Student: The target is a DUF427 domain-containing protein from Alphaproteobacteria: MSSHITITPIEGPVSIAAGKISLGESRNALEMREGGYPPVVYVPRGDIAMGKLKRTTRATTCPWKGQASYYSITTPDGVLDNAVWSYEEPKADVAQIAGHLAFYTDRVTVTRG

The starting design is an antibody Fv: VH: QVQLQESGPGLVKPSETLSLTCTVSGFSVSGANLHWVRQAPGKGLEWLGVIYPGDTTHYNTPFTSRLTISVDTSKNQFSLKLSSVTAADTAVYYCARLEPEDDDHWGQGTLVTVSS VL: EIVLTQSPDFQSVTPKEKVTITCRASQSVHHFLHWYQQKPDQSPKLLIKHIIALESGIPSRFSGSGSGTDFTLTINSLEAEDAATYYCQQTDTPPWTFGQGTKLEIK

Folding the sequences together gives this model.
């Protein structure tokens, strides 16, 4: 109750694309609402074409969610640097996002269908 | 690299509409959380509002009747229009991209003076 | 709207001193409390996100603490370059709000 973070399943399919490149589709995506921020979509990595992603050295730490690792996406038009994040070992309050990826929507298209 | 730059008239007459544009590079305006913040001379920071992906906006309460924030995807710009200005609207205006999981990016700011 | 009240409004400080600035919220902002530094004629610069998370490139002499409604920015061993105005900001509940600011000057 003290974190002001909620995680709920997303009804229906979610598609992820970088330009012309499909990265995957999921019916098991989660929506995280955190404080006053807009919702963020988290997609199970099993539903994502991980071979198109390259883990980078960027890492950030949220004291309430844990350490985030980052991935770049290679496309025919270039590399989308650090366009994907994941909390590999999330803190207990957000344990549901373990094994999930989130995407910066200014570089990656997230479509709910 | 991410960059934001404000532009627009530096002088606006009372009762007219203040209109500013933020030109961005290094990201798409259509997918970003885009903010306007202002600072009257010698005063603190005042958040004006935000436009989210999908053109959803939130405005600070005193501005809900006068403020419009909008996006022009074709030019990769977003804008502020503040109607019916008075001297109290004289300020430095900043555009910014603010993301919870990313670094802050701010424009350099532009002074707008409201004067007859 | 959530009001953030900073203390003090102004402080004249000697280099090497420990400085504390407080921010009190009119209601709980949970952990969605941030600290900005602004030098004259510059854009605000984020120092600390979510109470305690130091932004990249920010010196370790800066730290944040607090919870709920009461928050503190600490500068351990002030440097001359730290002369600036400091703002807290909340992003728990729209509209986003800033504190009124705390100006630090070097004696």
């Amino acid at each position: 109750m003290s974190s002001h973070i909620t995680i709920t399943p997303i009804e229906g399919p979610v598609s992820i694309a970088a330009g012309k490149i499909s990265l995957g589709e999921s019916r098991n995506a989660l929506e995280m609402r955190e404080g006053g921020y807009p919702p963020v979509v988290y997609v199970p990595r099993g539903d994502i074409a991980m071979g198109k992603l390259k883990r980078t050295t960027r890492a950030t730490t949220c004291p309430w969610k844990g350490q985030a690792s980052y991935y770049s996406i290679t496309t025919p038009d270039g590399v989308l640097d650090n366009a994907v994040w994941s909390y590999e070992e999330p803190k207990a309050d957000v344990a549901q996002i373990a094994g999930h990826l989130a995407f910066y929507t200014d570089r990656v298209t997230v479509t709910r269908g | 690299q991410v960059q934001l730059q404000e532009s627009g008239p530096g002088l606006v007459k009372p009762s007219e509409t203040l209109s500013l544009t933020c030109t961005v590079s290094g990201f798409s305006v259509s997918g970003a959380n885009l903010h306007w913040v202002r600072q009257a001379p010698g005063k603190g920071l005042e958040w004006l509002g935000v436009i989210y992906p999908g053109d959803t906006t939130h405005y600070n309460t005193p501005f809900t009747s006068r403020l419009t924030i909008s996006v022009d995807t074709s030019k990769n710009q977003f804008s502020l229009k503040l109607s019916s200005v008075t001297a109290a609207d004289t300020a430095v205006y900043y555009c910014a991209r603010l993301e919870p999981e990313d670094d802050d990016h701010w424009g350099q700011g532009t002074l707008v003076t409201v004067s007859s | 709207e959530i009001v953030l009240t900073q203390s003090p409004d102004f402080q004249s400080v000697t280099p090497k001193e420990k400085v504390t600035i407080t921010c009190r919220a009119s209601q709980s902002v949970h952990h969605f409390l941030h600290w900005y530094q602004q030098k004259p004629d510059q854009s605000p610069k984020l120092l600390i996100k979510h109470i305690i998370a130091l932004e990249s490139g920010i010196p370790s002499r800066f730290s944040g603490s607090g919870s709920g409604t009461d928050f503190t920015l600490t500068i351990n061993s002030l440097e001359a370059e730290d002369a600036a105005t400091y703002y807290c900001q909340q992003t728990d509940t729209p509209p986003w709000t800033f504190g009124q600011g705390t100006k630090l000057e070097i004696k």

How does it sit?

Tutor: Every structure and outcome here is computed, not measured. Numbering runs sequentially along each chain. Heavy-chain Glu101, in CDR-H3, pairs with target Lys65, while heavy-chain Gly31 and Arg97 hold target Asp106. The light chain meets the target loops bearing Gly36, Tyr37, Pro63 and Trp64.

Student: Summarise the binding consequence of heavy-chain Glu101→Asp with light-chain Phe32→Trp.

Tutor: Greatly reduced predicted binding. Asp101 keeps the salt bridge but no longer rests against target Tyr104, and Trp32 leaves target His4. Two light-chain hydrogen bonds to target Tyr37 also disappear. Either the shorter acid or the larger ring could be responsible.

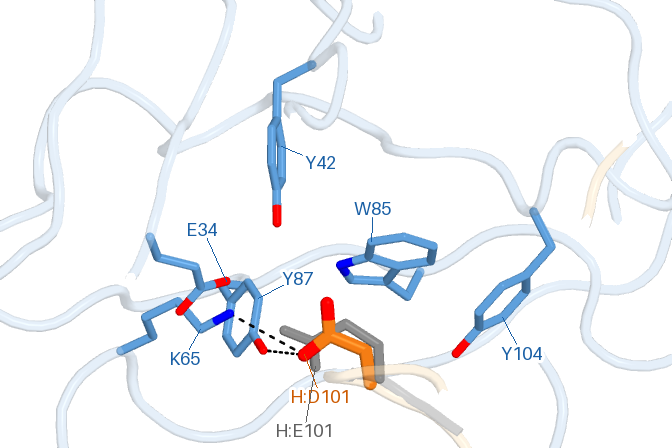
Heavy-chain Glu101→Asp near target Lys65, Trp85 and Tyr104, with the old side chain gray, the new orange and the target blue. Only one of the repeated predictions is pictured each time, with dashes for its possible hydrogen bonds; a bond that most other predictions lack is treated as absent in the text.

Student: State whether heavy-chain Glu99→Arg with light-chain Phe32→Tyr is favourable or unfavourable.

Tutor: Favourable, by prediction, and both enter the running best. Glu99 has no lasting contact, whereas Arg99 lies against target Tyr104 and forms a salt bridge with target Asp106. Tyr32 keeps the ring contacts and adds a hydrogen bond to target Glu34. Both plausibly suit these acidic neighbours.

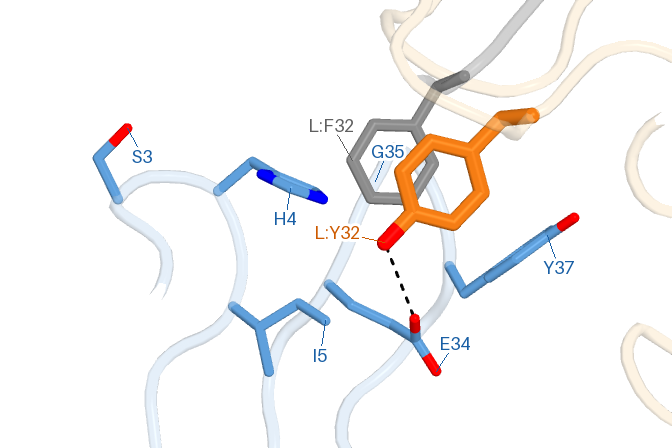
Light-chain Phe32→Tyr near target His4, Glu34 and Tyr37.

Student: Is the design with light-chain His31→Trp and His50→Ile stronger or weaker than the running best?

Tutor: Weaker, as modelled. Trp31 keeps target Trp64 but trades target Cys62 and Pro63 for His4 and Ile5. Ile50 still touches target Pro63, but its side chain cannot hydrogen-bond to target Tyr37. This patch may prefer compact polar rings.

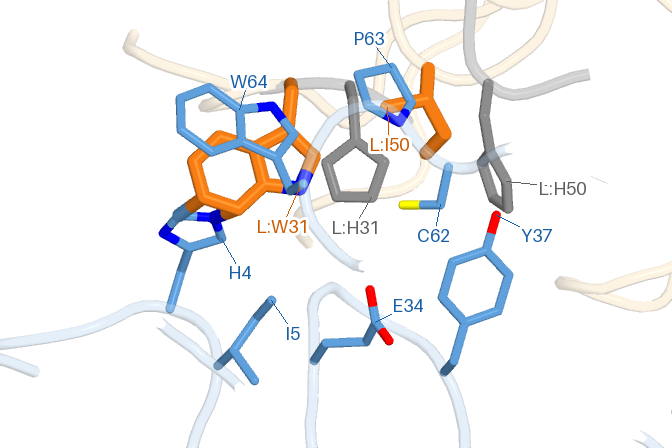
Light-chain His31→Trp and His50→Ile near target Tyr37, Pro63 and Trp64.

Student: Does binding get worse or better with heavy-chain Arg99→Gln and light-chain Pro94→Arg?

Tutor: Most likely neither, the prediction says, so the running best stays. Gln99 gives up the salt bridge to target Asp106, while Arg94 hydrogen-bonds to the backbone of target Gly36. These may cancel, or the bridge may be dispensable.

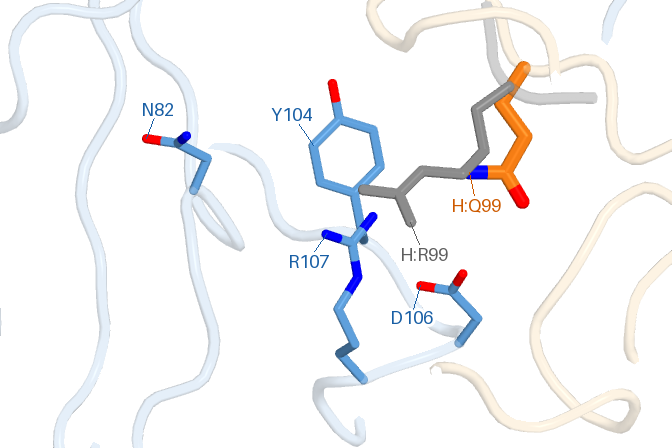
Heavy-chain Arg99→Gln near target Tyr104, Asp106 and Arg107.

Student: What is the consequence of heavy-chain Tyr52→Leu with light-chain His50→Phe?

Tutor: Reduced predicted binding. Leu52 stays against target Pro38 but loses the hydrogen bond to target Gly36. Phe50 gains target Cys62 but loses the bond to target Tyr37. Nonpolar contact apparently fails to compensate.

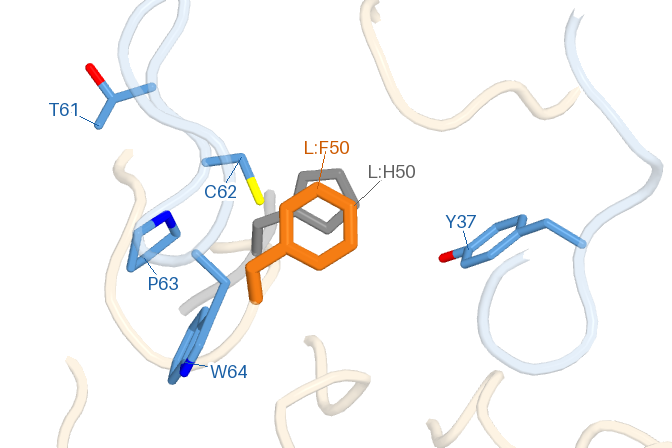
Light-chain His50→Phe near target Tyr37, Cys62 and Pro63.

Student: Is heavy-chain Gly31→Arg with light-chain Thr91→Leu favourable or unfavourable?

Tutor: Strongly unfavourable in the prediction, with no reliable placement of the antibody. In the running best, Gly31 bonds through its backbone to target Thr105 and Asp106, and Thr91 bonds to target Gly36 and Tyr37. Larger side chains may obstruct either close approach.

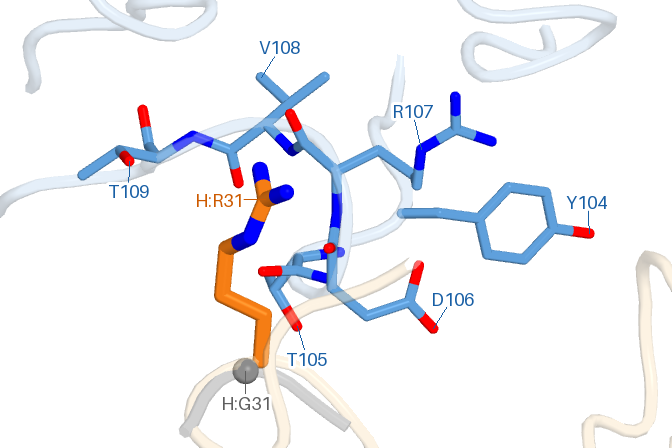
Heavy-chain Gly31→Arg, laid onto the earlier design's pose, near target Thr105 and Asp106.

Student: Is the design with heavy-chain Asp102→Trp and light-chain His30→Ser stronger or weaker?

Tutor: Much weaker, as computed. Trp102 touches and hydrogen-bonds to target Thr60, but forfeits the salt bridge to target Arg58 and the contacts with target Tyr104. Ser30 still meets target His4, so suspicion falls on the lost aspartate, without proof.

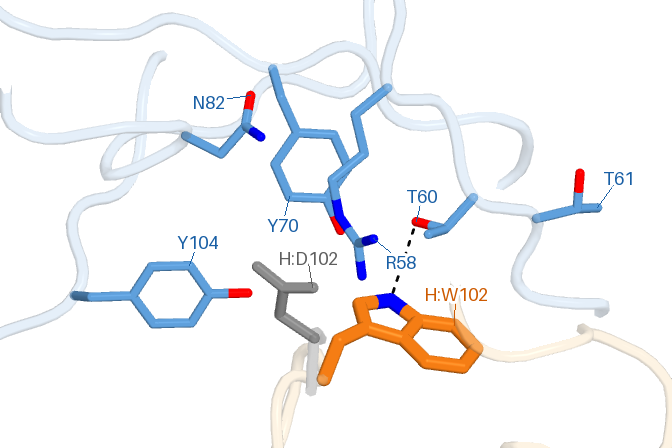
Heavy-chain Asp102→Trp near target Arg58, Thr60 and Tyr104.

Student: Does binding get worse or better with heavy-chain Gly26→Asp and Pro100→Leu?

Tutor: Better, by prediction, and both join the running best. Position 26 only grazes target Arg107 either way. Leu100 keeps target Tyr37 and also reaches target Glu34, while heavy-chain Glu101 gains a backbone hydrogen bond to target Thr60. The loop may settle better without proline. Light-chain His34 and His50 lose their bonds to target Tyr37, so those appear dispensable.

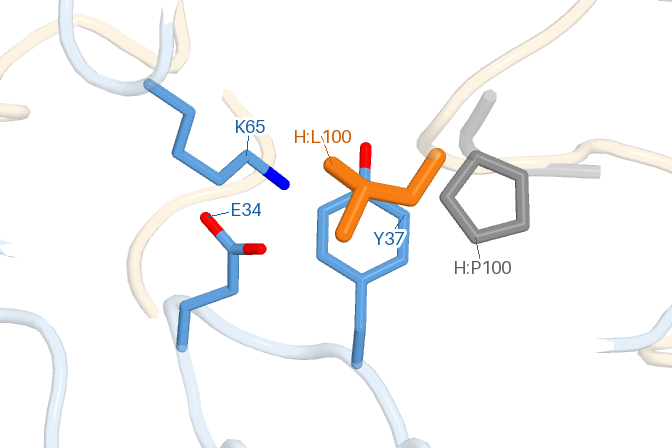
Heavy-chain Pro100→Leu near target Glu34, Tyr37 and Lys65.

Student: Summarise the effect of heavy-chain Leu100→Trp with Glu101→Val.

Tutor: Sharply reduced predicted binding, and the modelled arrangement is uncertain. Valine cannot reproduce glutamate's salt bridge to target Lys65 or its hydrogen bond to target Tyr87, and tryptophan may overfill leucine's space.

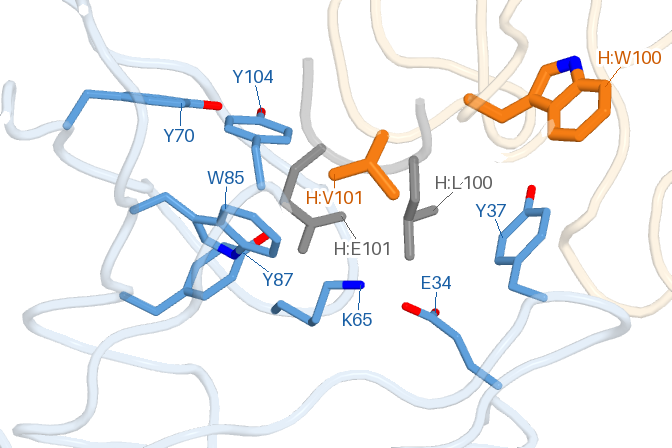
Heavy-chain Leu100→Trp and Glu101→Val near target Tyr37, Lys65 and Tyr87.

Student: State whether heavy-chain Asp26→Gly with light-chain Pro94→His is favourable or unfavourable.

Tutor: Neither; the prediction looks neutral, and the running best stands. Position 26 remains peripheral. His94 keeps touching target Gly36 and hydrogen-bonds to its backbone, as light-chain Trp96 now does, yet the extra bonds bring no evident gain.

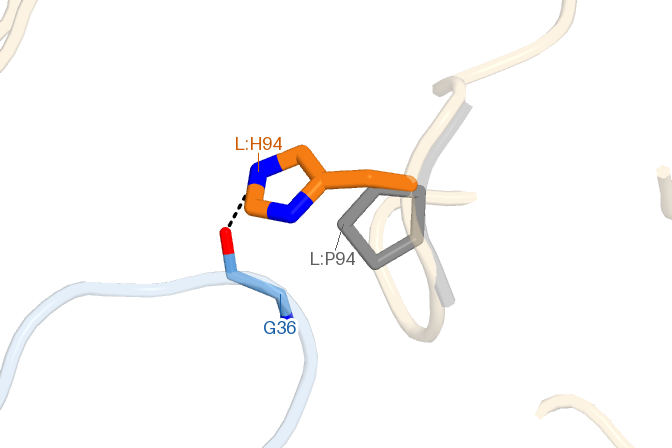
Light-chain Pro94→His beside target Gly36.

Student: Is the design with heavy-chain Asp26→Gly and light-chain Asp92→Asn stronger or weaker?

Tutor: Predicted to be about on par, so neither replacement is kept. Position 26 still only brushes target Arg107. Light-chain position 92 bonds to target Gly36 backbone to backbone, which probably explains why its charge matters little.

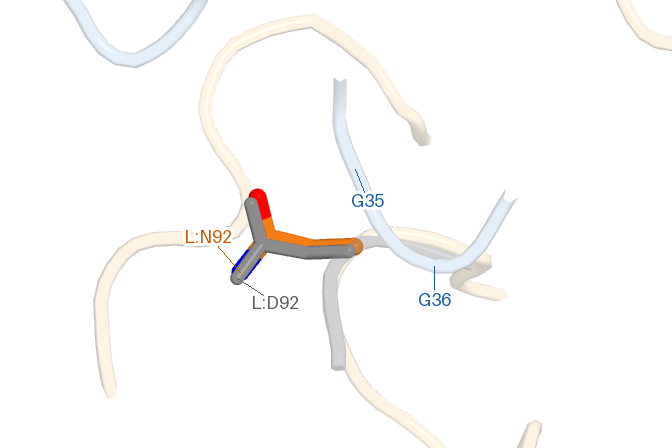
Light-chain Asp92→Asn near target Gly35 and Gly36.

Student: Does binding get worse or better with heavy-chain Arg99→Val and Glu101→Phe?

Tutor: Far worse is the expectation, and no dependable structure emerges. These side chains cannot form the salt bridges to target Asp106 and Lys65. Since a design with heavy-chain Gln99 holds level, losing Glu101 is the likelier cause.

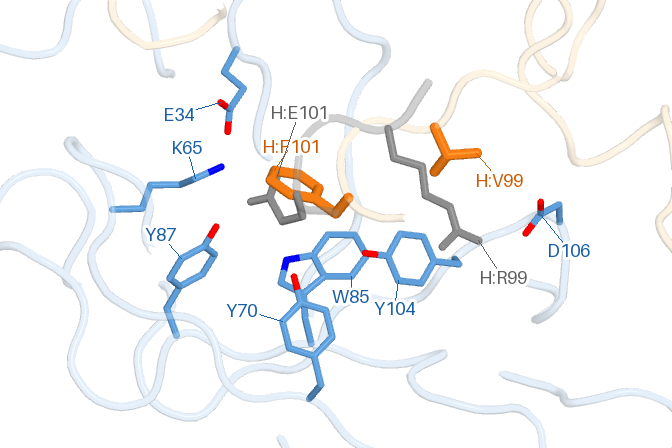
Heavy-chain Arg99→Val and Glu101→Phe near target Lys65, Trp85 and Asp106.

Student: What is the consequence of heavy-chain Arg99→Glu with Leu100→Pro?

Tutor: Greatly reduced binding, as modelled. Restoring these starting residues removes position 99's contacts with target Tyr104 and Asp106, and position 100's with target Glu34. Heavy-chain Glu101 also loses its bond to target Thr60. An acid near target Asp106 may add repulsion.

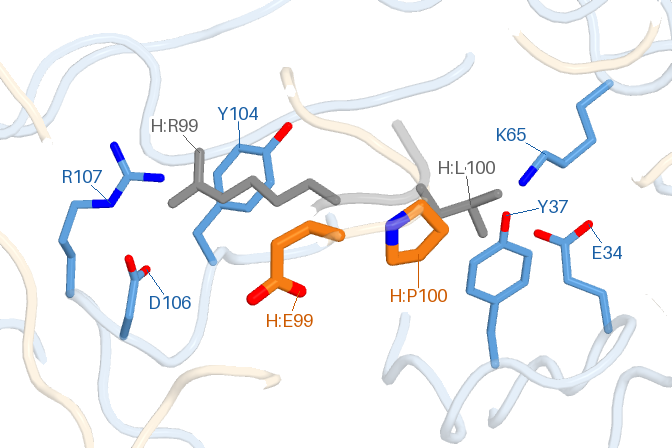
Heavy-chain Arg99→Glu and Leu100→Pro near target Glu34, Tyr37 and Asp106.

Student: Is heavy-chain Gly31→Gln with Arg97→His favourable or unfavourable?

Tutor: Very unfavourable, by prediction. Gln31 loses the backbone bonds to target Thr105 and Asp106, and His97 touches that aspartate without a salt bridge. Heavy-chain Ser28 and Ala32 release it too, suggesting that CDR-H1 is displaced.

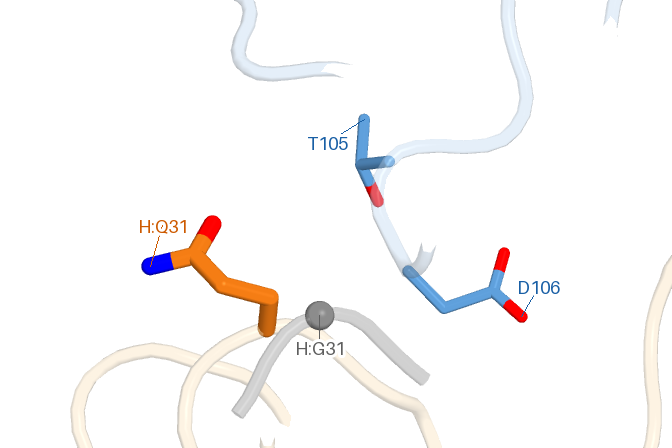
Heavy-chain Gly31→Gln near target Thr105 and Asp106.

Student: Is the design with heavy-chain Leu100→Trp and Asp103→Trp stronger or weaker?

Tutor: Predicted to be far weaker, with a structure too uncertain to read. Leu100 sits against target Glu34 and Tyr37, whereas Asp103 hardly reaches target Arg58. Crowding at position 100 would fit both designs containing Trp100, though neither isolates it.

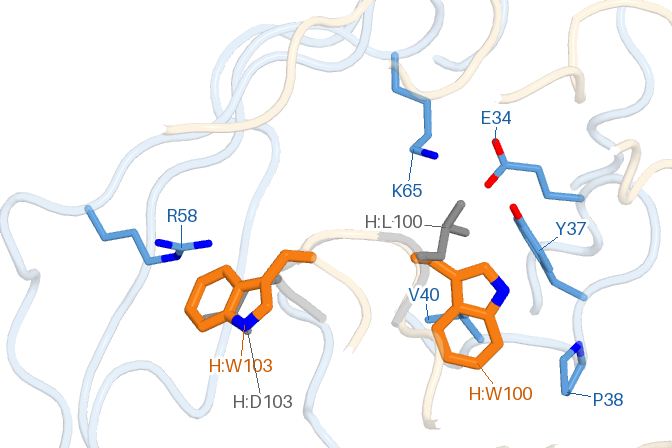
Heavy-chain Leu100→Trp and Asp103→Trp near target Glu34, Tyr37 and Arg58.

Student: Does binding get worse or better with heavy-chain Phe27→Asn and Gly31→Thr?

Tutor: Much worse, as computed. Asn27 loses the ring's contact with target Asp106. Thr31 touches target Thr105 and Asp106 without glycine's backbone bonds. All three designs replacing this glycine fare badly, suggesting little room there, although each carries another replacement.

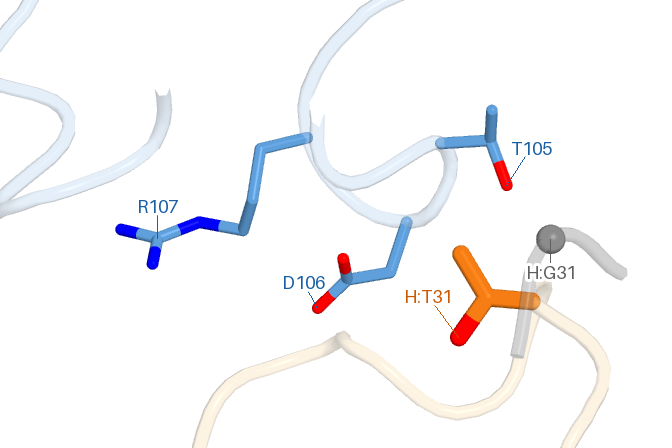
Heavy-chain Gly31→Thr near target Thr105, Asp106 and Arg107.

Student: Which design is best overall?

Tutor: This one: VH: QVQLQESGPGLVKPSETLSLTCTVSDFSVSGANLHWVRQAPGKGLEWLGVIYPGDTTHYNTPFTSRLTISVDTSKNQFSLKLSSVTAADTAVYYCARLRLEDDDHWGQGTLVTVSS VL: EIVLTQSPDFQSVTPKEKVTITCRASQSVHHYLHWYQQKPDQSPKLLIKHIIALESGIPSRFSGSGSGTDFTLTINSLEAEDAATYYCQQTDTPPWTFGQGTKLEIK

It carries heavy-chain Gly26→Asp, Glu99→Arg and Pro100→Leu, plus light-chain Phe32→Tyr. Its predicted binding is far better than the starting design's, and its interface is modelled with confidence.

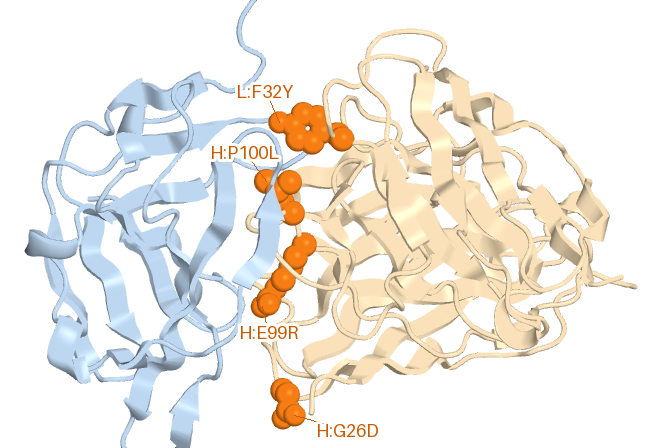
The final complex, with the target pale blue, the binder pale orange and side chains differing from the start as orange spheres.

Student: What does this target want from a binder?

Tutor: The replacements come in pairs, so individual preferences are inferences. Around target Asp106, the predictions favour heavy-chain Gly31 for backbone bonding, aromatic Phe27, and arginines at 97 and 99, though glutamine may serve at 99. They favour acidic heavy-chain Glu101 and Asp102 facing target Lys65 and Arg58. Along target Glu34 to Pro38, they favour medium-sized, nonpolar heavy-chain Leu100 and the hydroxyl-bearing heavy-chain Tyr52, light-chain Tyr32 and light-chain Thr91. Near target Pro63, they favour keeping light-chain His31 and His50.

Heavy-chain position 26 and light-chain positions 92 and 94 look tolerant. On the heavy chain, the predictions argue against adding a side chain at 31, an acid at 99 or tryptophan at 100, shortening Glu101, or making 101 or 102 hydrophobic.